Designing a minibinder against a class IV adenylate cyclase

The target is a class IV adenylate cyclase from Actinomycetes, or possibly one domain of it.

Target sequence: MEVESKVLLSSDEVDAIVLRLAALGLHLGQQETQRDVYYKERGFRENVQGPGSYLVRLRYKESGTILNMKRLTESDGTWEENETRVDDGQIVEEIVRAIGAEKAVTVTKVRRQCLRDDLEIIIDEVEGMGIFLELAIETVDEPEKARDRINLFLAELEIDPSRIELRGYPTILLEQQGVRFSVK

The binder is a helical protein of 89 residues.

Starting design: DAIEELKEYLEQGLDYAQILQRAKDARANGSSSVSDEIFDAALEILEAHLDEAEEAKEAAEDGDDGDAVEALSSELETAKEMLRELKKQ

Modelled complex:
Amino acid sequence: MEVESKVLLSSDEVDAIVLRLAALGLHLGQQETQRDVYYKERGFRENVQGPGSYLVRLRYKESGTILNMKRLTESDGTWEENETRVDDGQIVEEIVRAIGAEKAVTVTKVRRQCLRDDLEIIIDEVEGMGIFLELAIETVDEPEKARDRINLFLAELEIDPSRIELRGYPTILLEQQGVRFSVK
Amino acid sequence: DAIEELKEYLEQGLDYAQILQRAKDARANGSSSVSDEIFDAALEILEAHLDEAEEAKEAAEDGDDGDAVEALSSELETAKEMLRELKKQ
């Protein structure tokens, strides 16, 4: 289970965060371009997104291609998630379309990241959306402690947790296009 | 290998130098969001990166990659000049 928070940054804040990370001994790695192609169920533009809705992602990056699927299982925003590497993302996209899914959005970003223990620290420059800080912790059964650690680290970066964006990038874009979500 | 270390430290150092220059310019305009303490800590880190690049350069000069080292040495001297300028008020 992954607990995460995103914060939209101004260009001045990006430099300040990089310098604050450096002062903590944390250095972002090399840039990686990720092109994420998203598919959704047929009719998703006409229906409110609720239980049974899914989001399929083909992530193309230099190190390989990753297939991910999230499916909303409860009205309270609980997601089932499955992920695997694939050899040929284009063939997978053909399969996904053949079984009835529709292309929804594409998100292209340049990502840099580093790790502090189990805390992932990510800066994403997202085409058409801006630059985001993402903090994430993988946890088995302690999501509230993981949230507290993320909030404490935001404070070390001098970022108010009230600025947290809970929606994923594709959800932000789809809502801008008029797609309705009952949960985040 | 030493030449790859030189490239990595130099690239990281140049990135930090550019960020610090933008932060210095913002401070001069009264719009900086970075404290003096953070700025000074990051300067020390830039200096350490350039020191590591210098050590990697010296190690690479003992090898067979002389022309590649010479080109990277010019970039390293540019980065050191940027550090000197950043240390000025």

The site covers a target helix (D12 to A23), the loop after it (L26 to Q30) and R112 on a strand. At the start, binder I19, L20, V34 and I38 gather around target L19. Binder Y16 hydrogen bonds to target H27, and binder R22 forms a salt bridge with target D15.

Every structure and binding outcome here comes from prediction, and none from measurement. Each candidate changes the binder and is compared with the working design, the best one so far.

1. Problem: What do Y16F in helix 1 and I45G in helix 2 do together? Solution: The candidate is a poorer predicted binder and is set aside. It has no reliable pose, so any explanation is an inference. Phenylalanine lacks the hydroxyl that binder Y16 can offer target H27, while glycine removes the side chain touching target A22 and tends to destabilize helices.

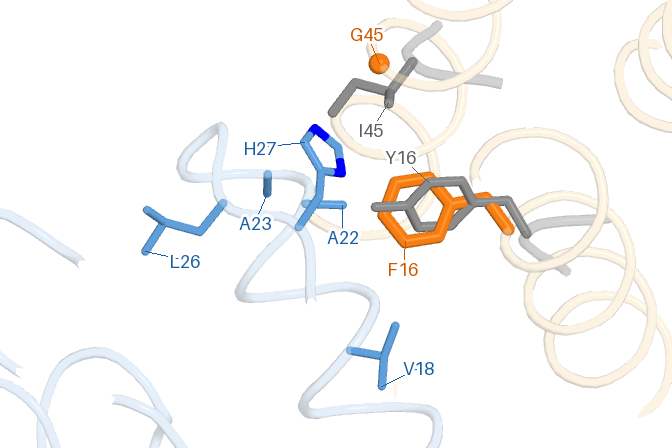
Y16F and I45G near target A22 and H27, with old side chains in gray, new ones in orange and target residues in blue. Here and below, any dashes link polar atoms that lie close in one sampled model; a bond that most other predictions lack is treated as absent in the text.

2. Problem: How does helix 1 respond to L20F and R22K? Solution: The predicted loss is large, and the starting design stays. The binder cannot be placed with confidence. A rigid ring may fit against target L19 less well than leucine, and lysine, though still positive, may not reproduce arginine's pairing with target D15.

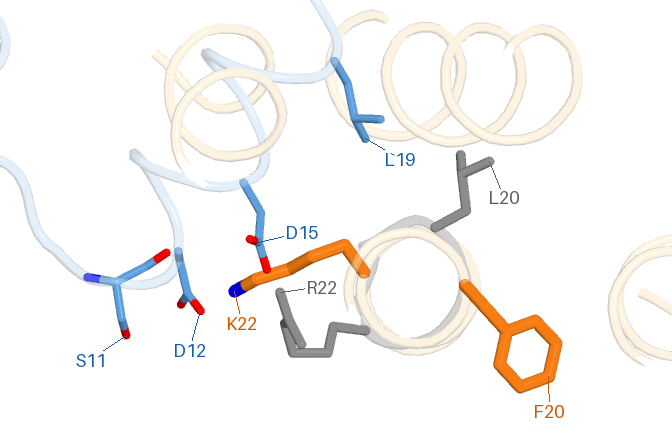
L20F and R22K overlaid on the earlier pose, near target D15 and L19.

3. Problem: What about Y16F, L20F, R22Q and A41I at once? Solution: They are predicted to impair binding severely and are dropped. The pose is again uncertain. Binder position 22 loses the charge that complements target D15, position 16 loses its hydroxyl, and bulk arrives beside target L19 and A23. Any of these could be responsible.

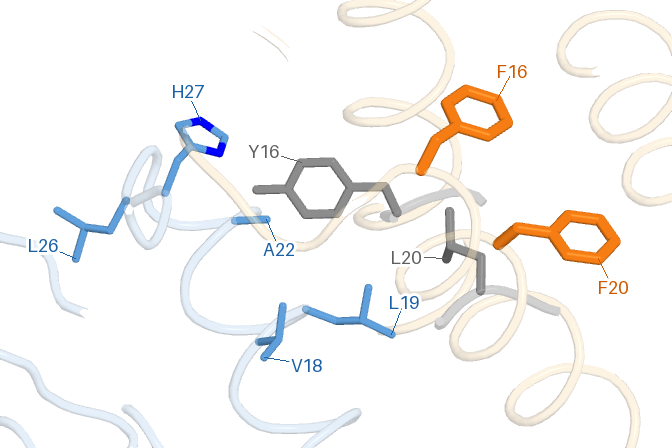
Y16F and L20F overlaid on the earlier pose, near target L19, A22 and H27.

4. Problem: What follows from I19S in helix 1 and A42V in helix 2? Solution: This is a predicted gain, and it becomes the working design. Serine gives up isoleucine's contact with target V18 but hydrogen bonds to target D15, while binder Y16 now reaches V18. Where alanine only grazed target L19, valine settles against target L19, A22 and A23. Moving bulk from one helix to the other may improve the fit, though neither change is tested alone.

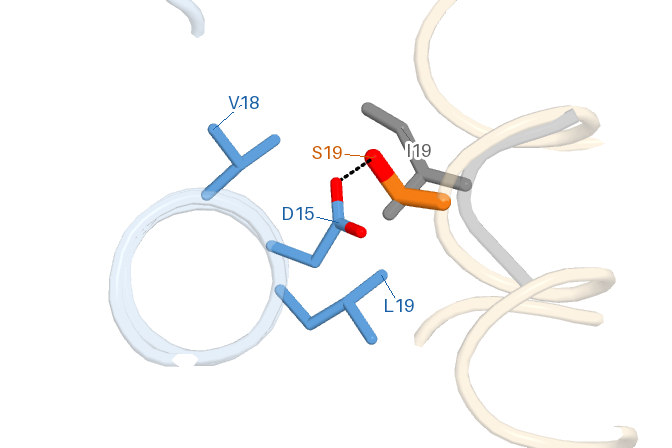
I19S beside target D15, V18 and L19.

5. Problem: What happens with S19L in helix 1 and V34R in the loop? Solution: The result is expected to be a much weaker binder and is discarded. No dependable pose emerges. Leucine cannot make serine's hydrogen bond to target D15. Arginine brings a long, charged chain to where valine lay on target A16 and L19, probably a poor match for that nonpolar surface.

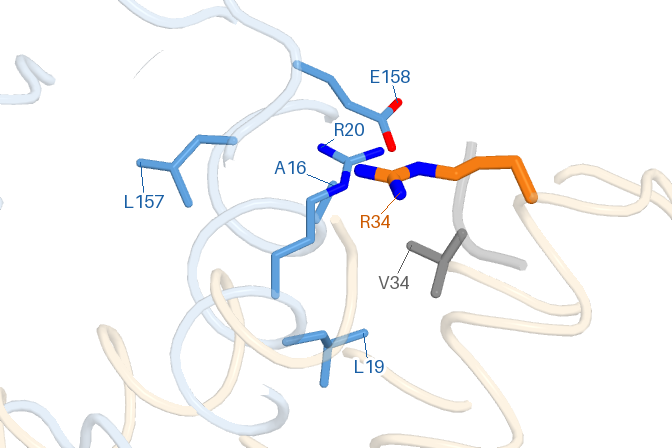
V34R overlaid on the earlier pose, near target A16, L19 and R20.

6. Problem: What does H49F in helix 2 do by itself? Solution: It is predicted to improve binding greatly and joins the working design. Both the old and new rings rest against target H27, so the contacts alone do not explain the gain. Phenylalanine may cover H27 better, with no polar ring atoms that need hydrogen-bond partners.

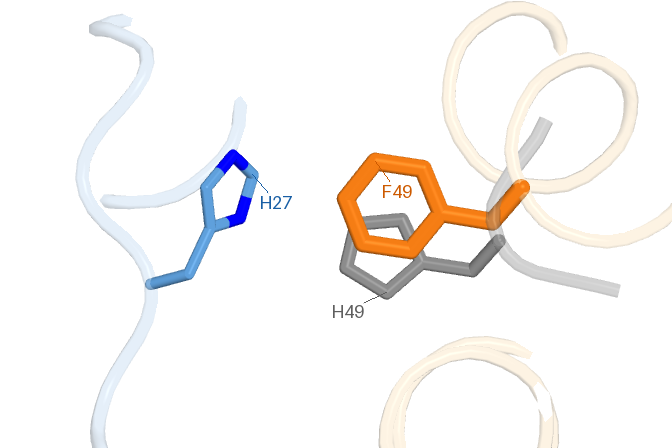
H49F beside target H27.

7. Problem: How do E11G, Q12N, R22L and I38L fare? Solution: The candidate is a far poorer predicted binder and is not kept. Binder positions 11 and 12 lose their hydrogen bonds to target Q30 and the backbone of target L28. Binder L22 touches target D15 and V18 but cannot form a salt bridge, and binder L38 lets go of target A23. The pose shifts, and the hydrogen bonds from binder Y16 to target H27 and binder S19 to target D15 disappear. New contacts elsewhere apparently cannot replace these polar anchors.

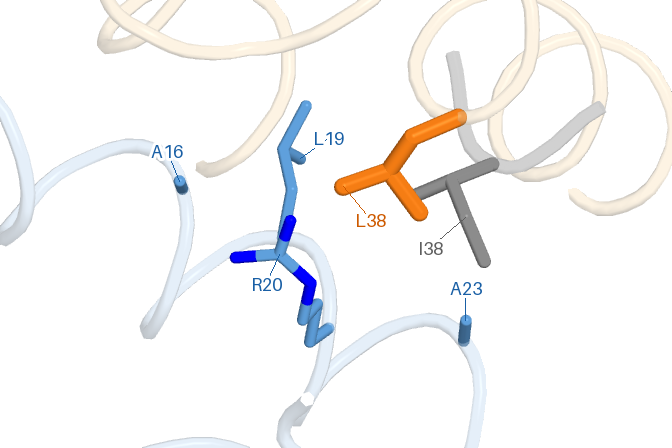
I38L near target L19, R20 and A23.

8. Problem: What comes of Q12S, Y16F, I38V and A41S? Solution: A large predicted loss leaves the working design as it is. The binder's placement is unresolved. Serine may be too short to reach the backbone of target L28 as glutamine did, and Y16F removes the hydroxyl beside target H27. The other two changes alter the surface facing target A23.

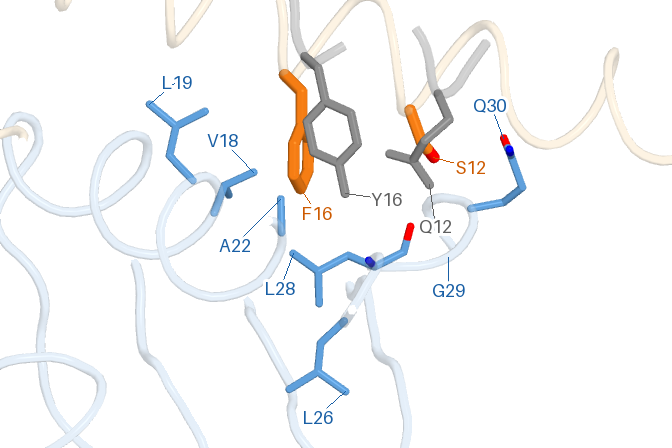
Y16F and Q12S overlaid on the earlier pose, near target A22, L28 and Q30.

9. Problem: What is the effect of I45K alone, in helix 2? Solution: It is predicted to impair binding sharply and is rejected. Isoleucine only brushes target A22, A23 and H27, yet with lysine there is no trustworthy pose. A charge may be costly in this mostly nonpolar spot, or isoleucine may support the binder's own fold.

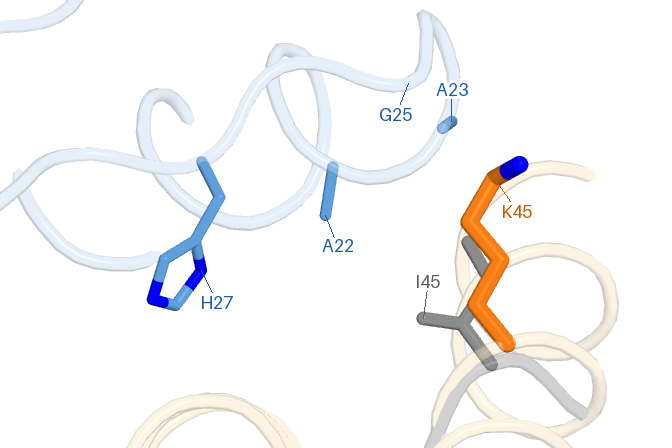
I45K near target A22, A23 and H27.

10. Problem: Where do Y16R, S19M, R22W and I45F lead? Solution: This candidate is expected to be a far weaker binder, so none is adopted. The prediction settles on no clear pose. The changes remove the tyrosine lying on target V18, A22 and H27, along with the serine and arginine that bond to target D15. Extra bulk at binder positions 19, 22 and 45 may also crowd the interface.

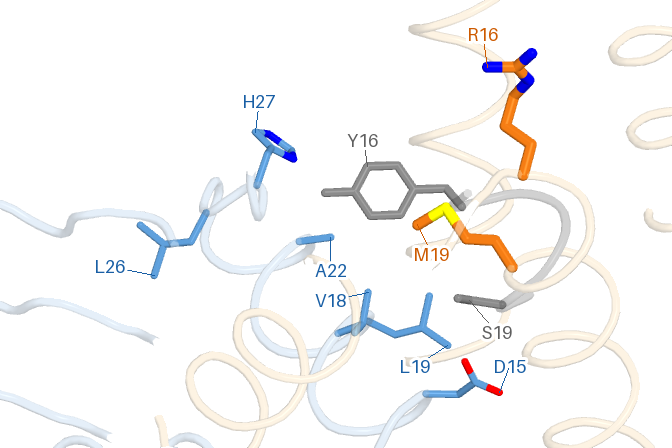
Y16R and S19M overlaid on the earlier pose, near target D15, V18 and H27.

11. Problem: What do D15L and S19A in helix 1 do with S35P in the loop? Solution: They give a better predicted binder, the new working design. Binder positions 15 and 35 had no lasting target contact. Now leucine lies against target V18 and R112, proline meets target R20, and binder E11 gains a salt bridge to target R112. Binder A19 still touches target D15 and L19, so serine's hydrogen bond appears dispensable in this combination.

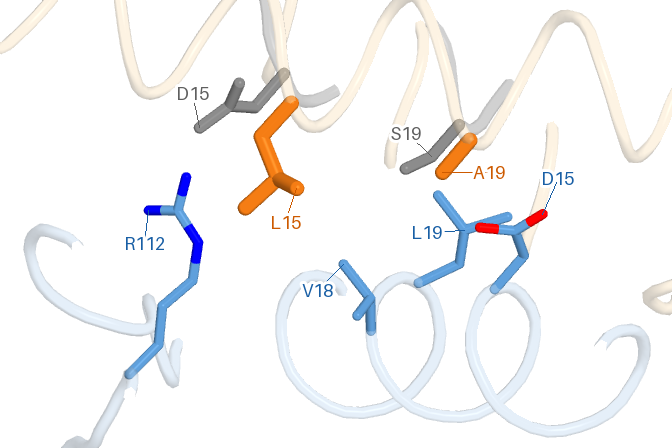
S19A and D15L near target D15, V18, L19 and R112.

12. Problem: How about E4R, E8S, A19I and I38M? Solution: Together they are a predicted loss and are left behind. Binder I19 reaches target V18, but binder L15 loses its contact there, and methionine at 38 no longer touches target A23. Binder R22 and V34 also lose some packing, while positions 4 and 8 stay peripheral. The larger residue at 19 may be displacing its neighbors.

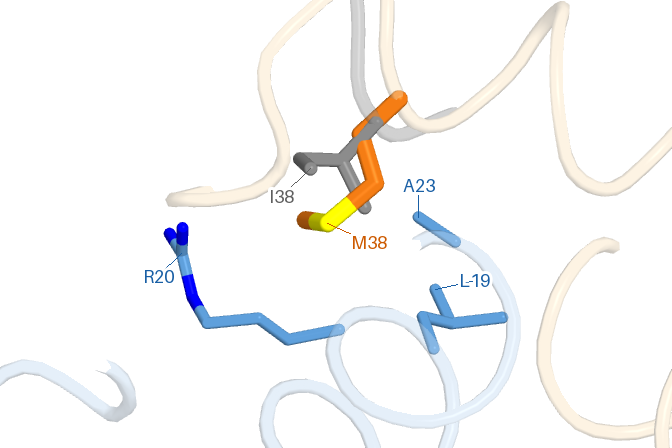
I38M near target L19, R20 and A23.

13. Problem: What happens when helix 1 takes K7E, E11D, G13A and A23N? Solution: The changes are predicted to improve binding and are all carried forward. Binder D11 keeps the salt bridge to target R112 and the contact with target Q30, though not the hydrogen bond to it. Binder E7 skims target Q30, binder N23 sits closer against target L19 than alanine did, and binder P35 eases off target R20. These shifts do not clearly explain the gain. Alanine at 13, with no steady target contact, may stabilize the helix.

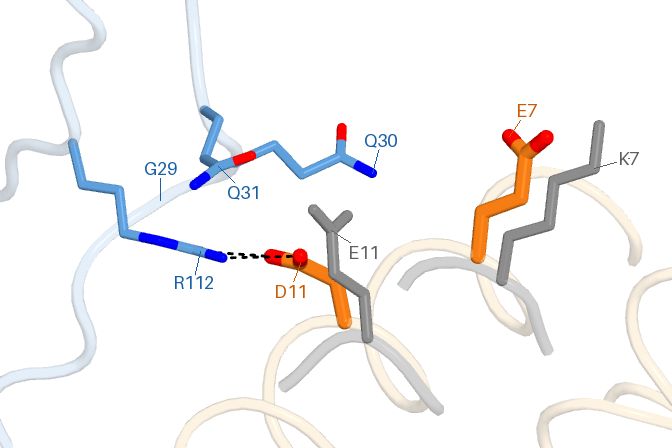
E11D and K7E near target Q30 and R112.

14. Problem: What do A26V in helix 1 and P35Q in the loop bring? Solution: The outcome is a poorer predicted binder, and the working design stands. Valine gains only a faint touch on target D12, and glutamine loses proline's light contact with target R20. Binder V34 also comes away from target A16 and L19, which suggests that one or both changes disturb the loop.

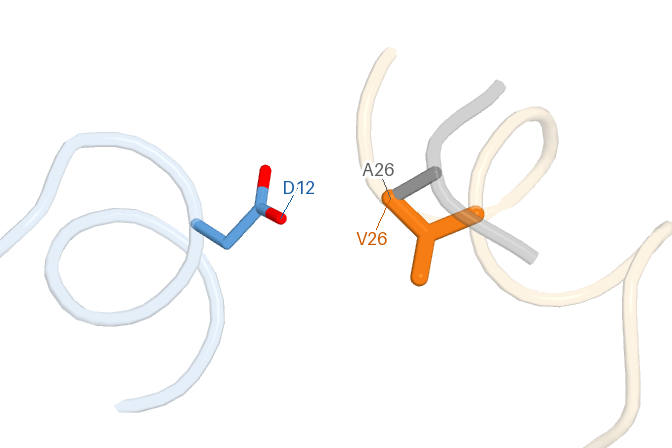
A26V beside target D12.

15. Problem: How does the design take A19R, L20Q, S31A and I38V? Solution: The predicted loss is severe, and the candidate is dropped. With no credible pose, chemistry is the only guide. Binder A19 and L20 both lay against target L19, and a bulky charged residue and a polar amide probably suit that hydrophobic side chain poorly.

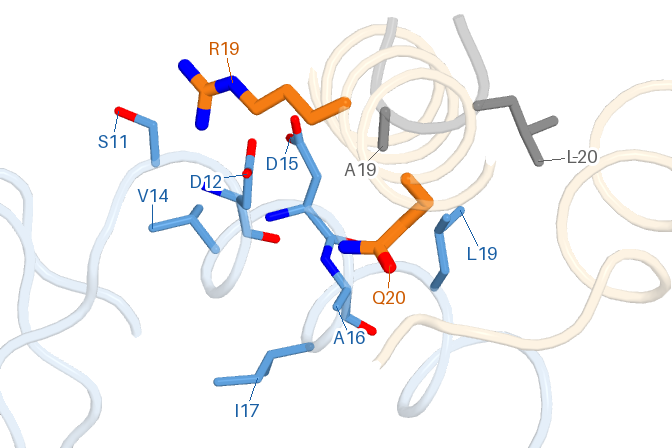
A19R and L20Q overlaid on the earlier pose, near target D15 and L19.

16. Problem: What results from E8A, N29R, I38V and S74G? Solution: Predicted binding is about the same, and the working design is retained. Binder R29 forms a new salt bridge with target D12, which binder A26, S31 and S32 now contact too. Valine at 38 keeps target L19 and R20 but loses A23, and contacts at binder positions 8 and 74 are unchanged. Gains and losses may cancel, or the exposed salt bridge may be worth little.

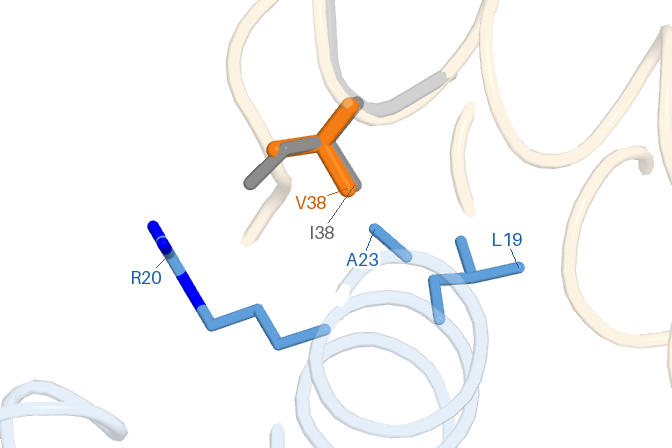
I38V near target L19, R20 and A23.

17. Problem: What do E7M, D11Y and R22T do in helix 1? Solution: The candidate is expected to be a weaker binder and is passed over. Tyrosine hydrogen bonds to the backbone of target G29 and threonine to target D15, but the salt bridges to target R112 and D15 are gone. Binder L15 also leaves target R112, and position 7 no longer grazes target Q30. Neutral hydrogen bonds seem a poor trade for those charge pairs.

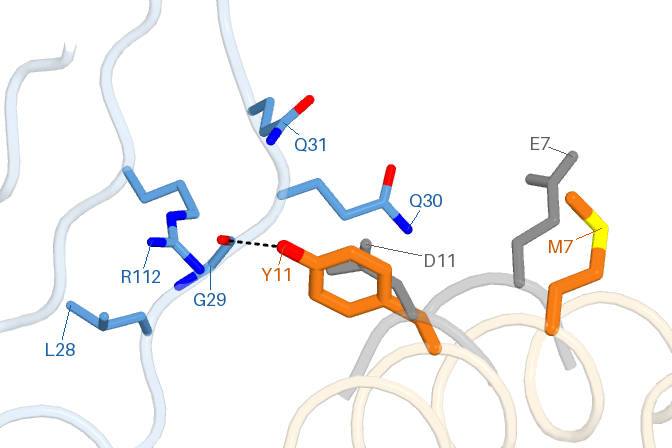
D11Y and E7M near target G29, Q30 and R112.

18. Problem: What is the effect of D11N, Y16F and P35S? Solution: They are predicted to impair binding and are not adopted. Neutral asparagine loses the salt bridge to target R112. Phenylalanine stays on target A22 and H27, but without the hydrogen bond to H27 or the contact with V18, and serine leaves target R20. Binder A19 and V34 pick up target V18 and R20, respectively, apparently too little to compensate.

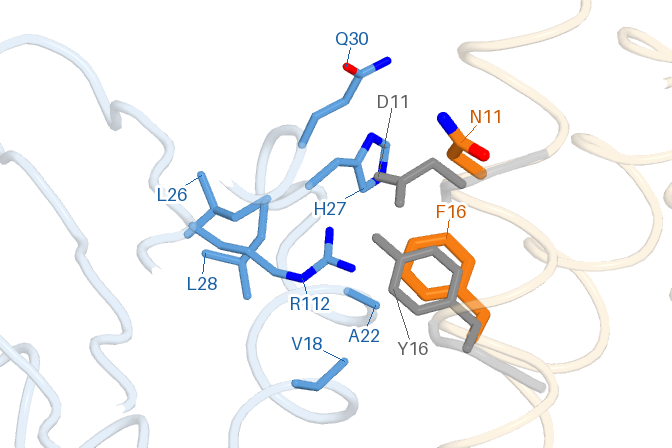
Y16F and D11N near target H27, Q30 and R112.

The best design overall is candidate 13, a far better predicted binder than the start, with a confidently modelled interface. It carries K7E, E11D, G13A, D15L, I19A, A23N, S35P, A42V and H49F.

Final design: DAIEELEEYLDQALLYAQALQRNKDARANGSSSVPDEIFDAVLEILEAFLDEAEEAKEAAEDGDDGDAVEALSSELETAKEMLRELKKQ

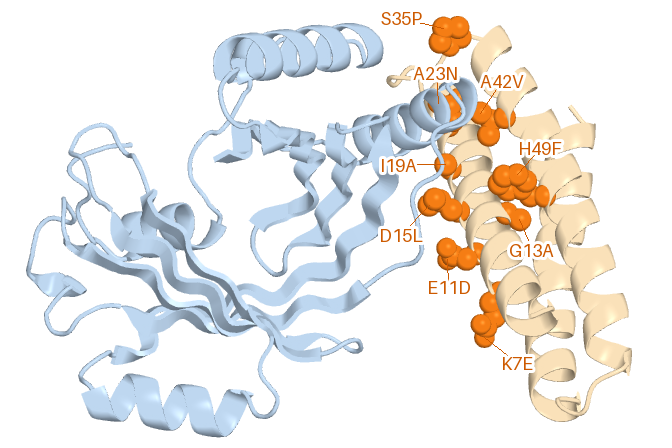
The final complex, with the target in pale blue, the binder in pale orange and side chains that differ from the start as orange spheres.

What does this target want? The predictions favor a close, largely nonpolar cover over target L19 and its neighbors, supplied by binder L20, V34, I38 and V42, with N23 alongside and a small residue such as alanine at 19. Around target H27 they favor tyrosine at binder position 16, isoleucine at 45 and phenylalanine at 49. At the edges they favor arginine at 22 for target D15, an acidic residue at 11 for target R112, and leucine at 15 against target V18 and R112.

The predictions argue against lysine at binder position 45, charged or polar replacements at 20 and 34, bulk at 19, and giving up the tyrosine hydroxyl or the salt bridges at 11 and 22. Only H49F and I45K are tested alone, so the other preferences are inferred from changes made together.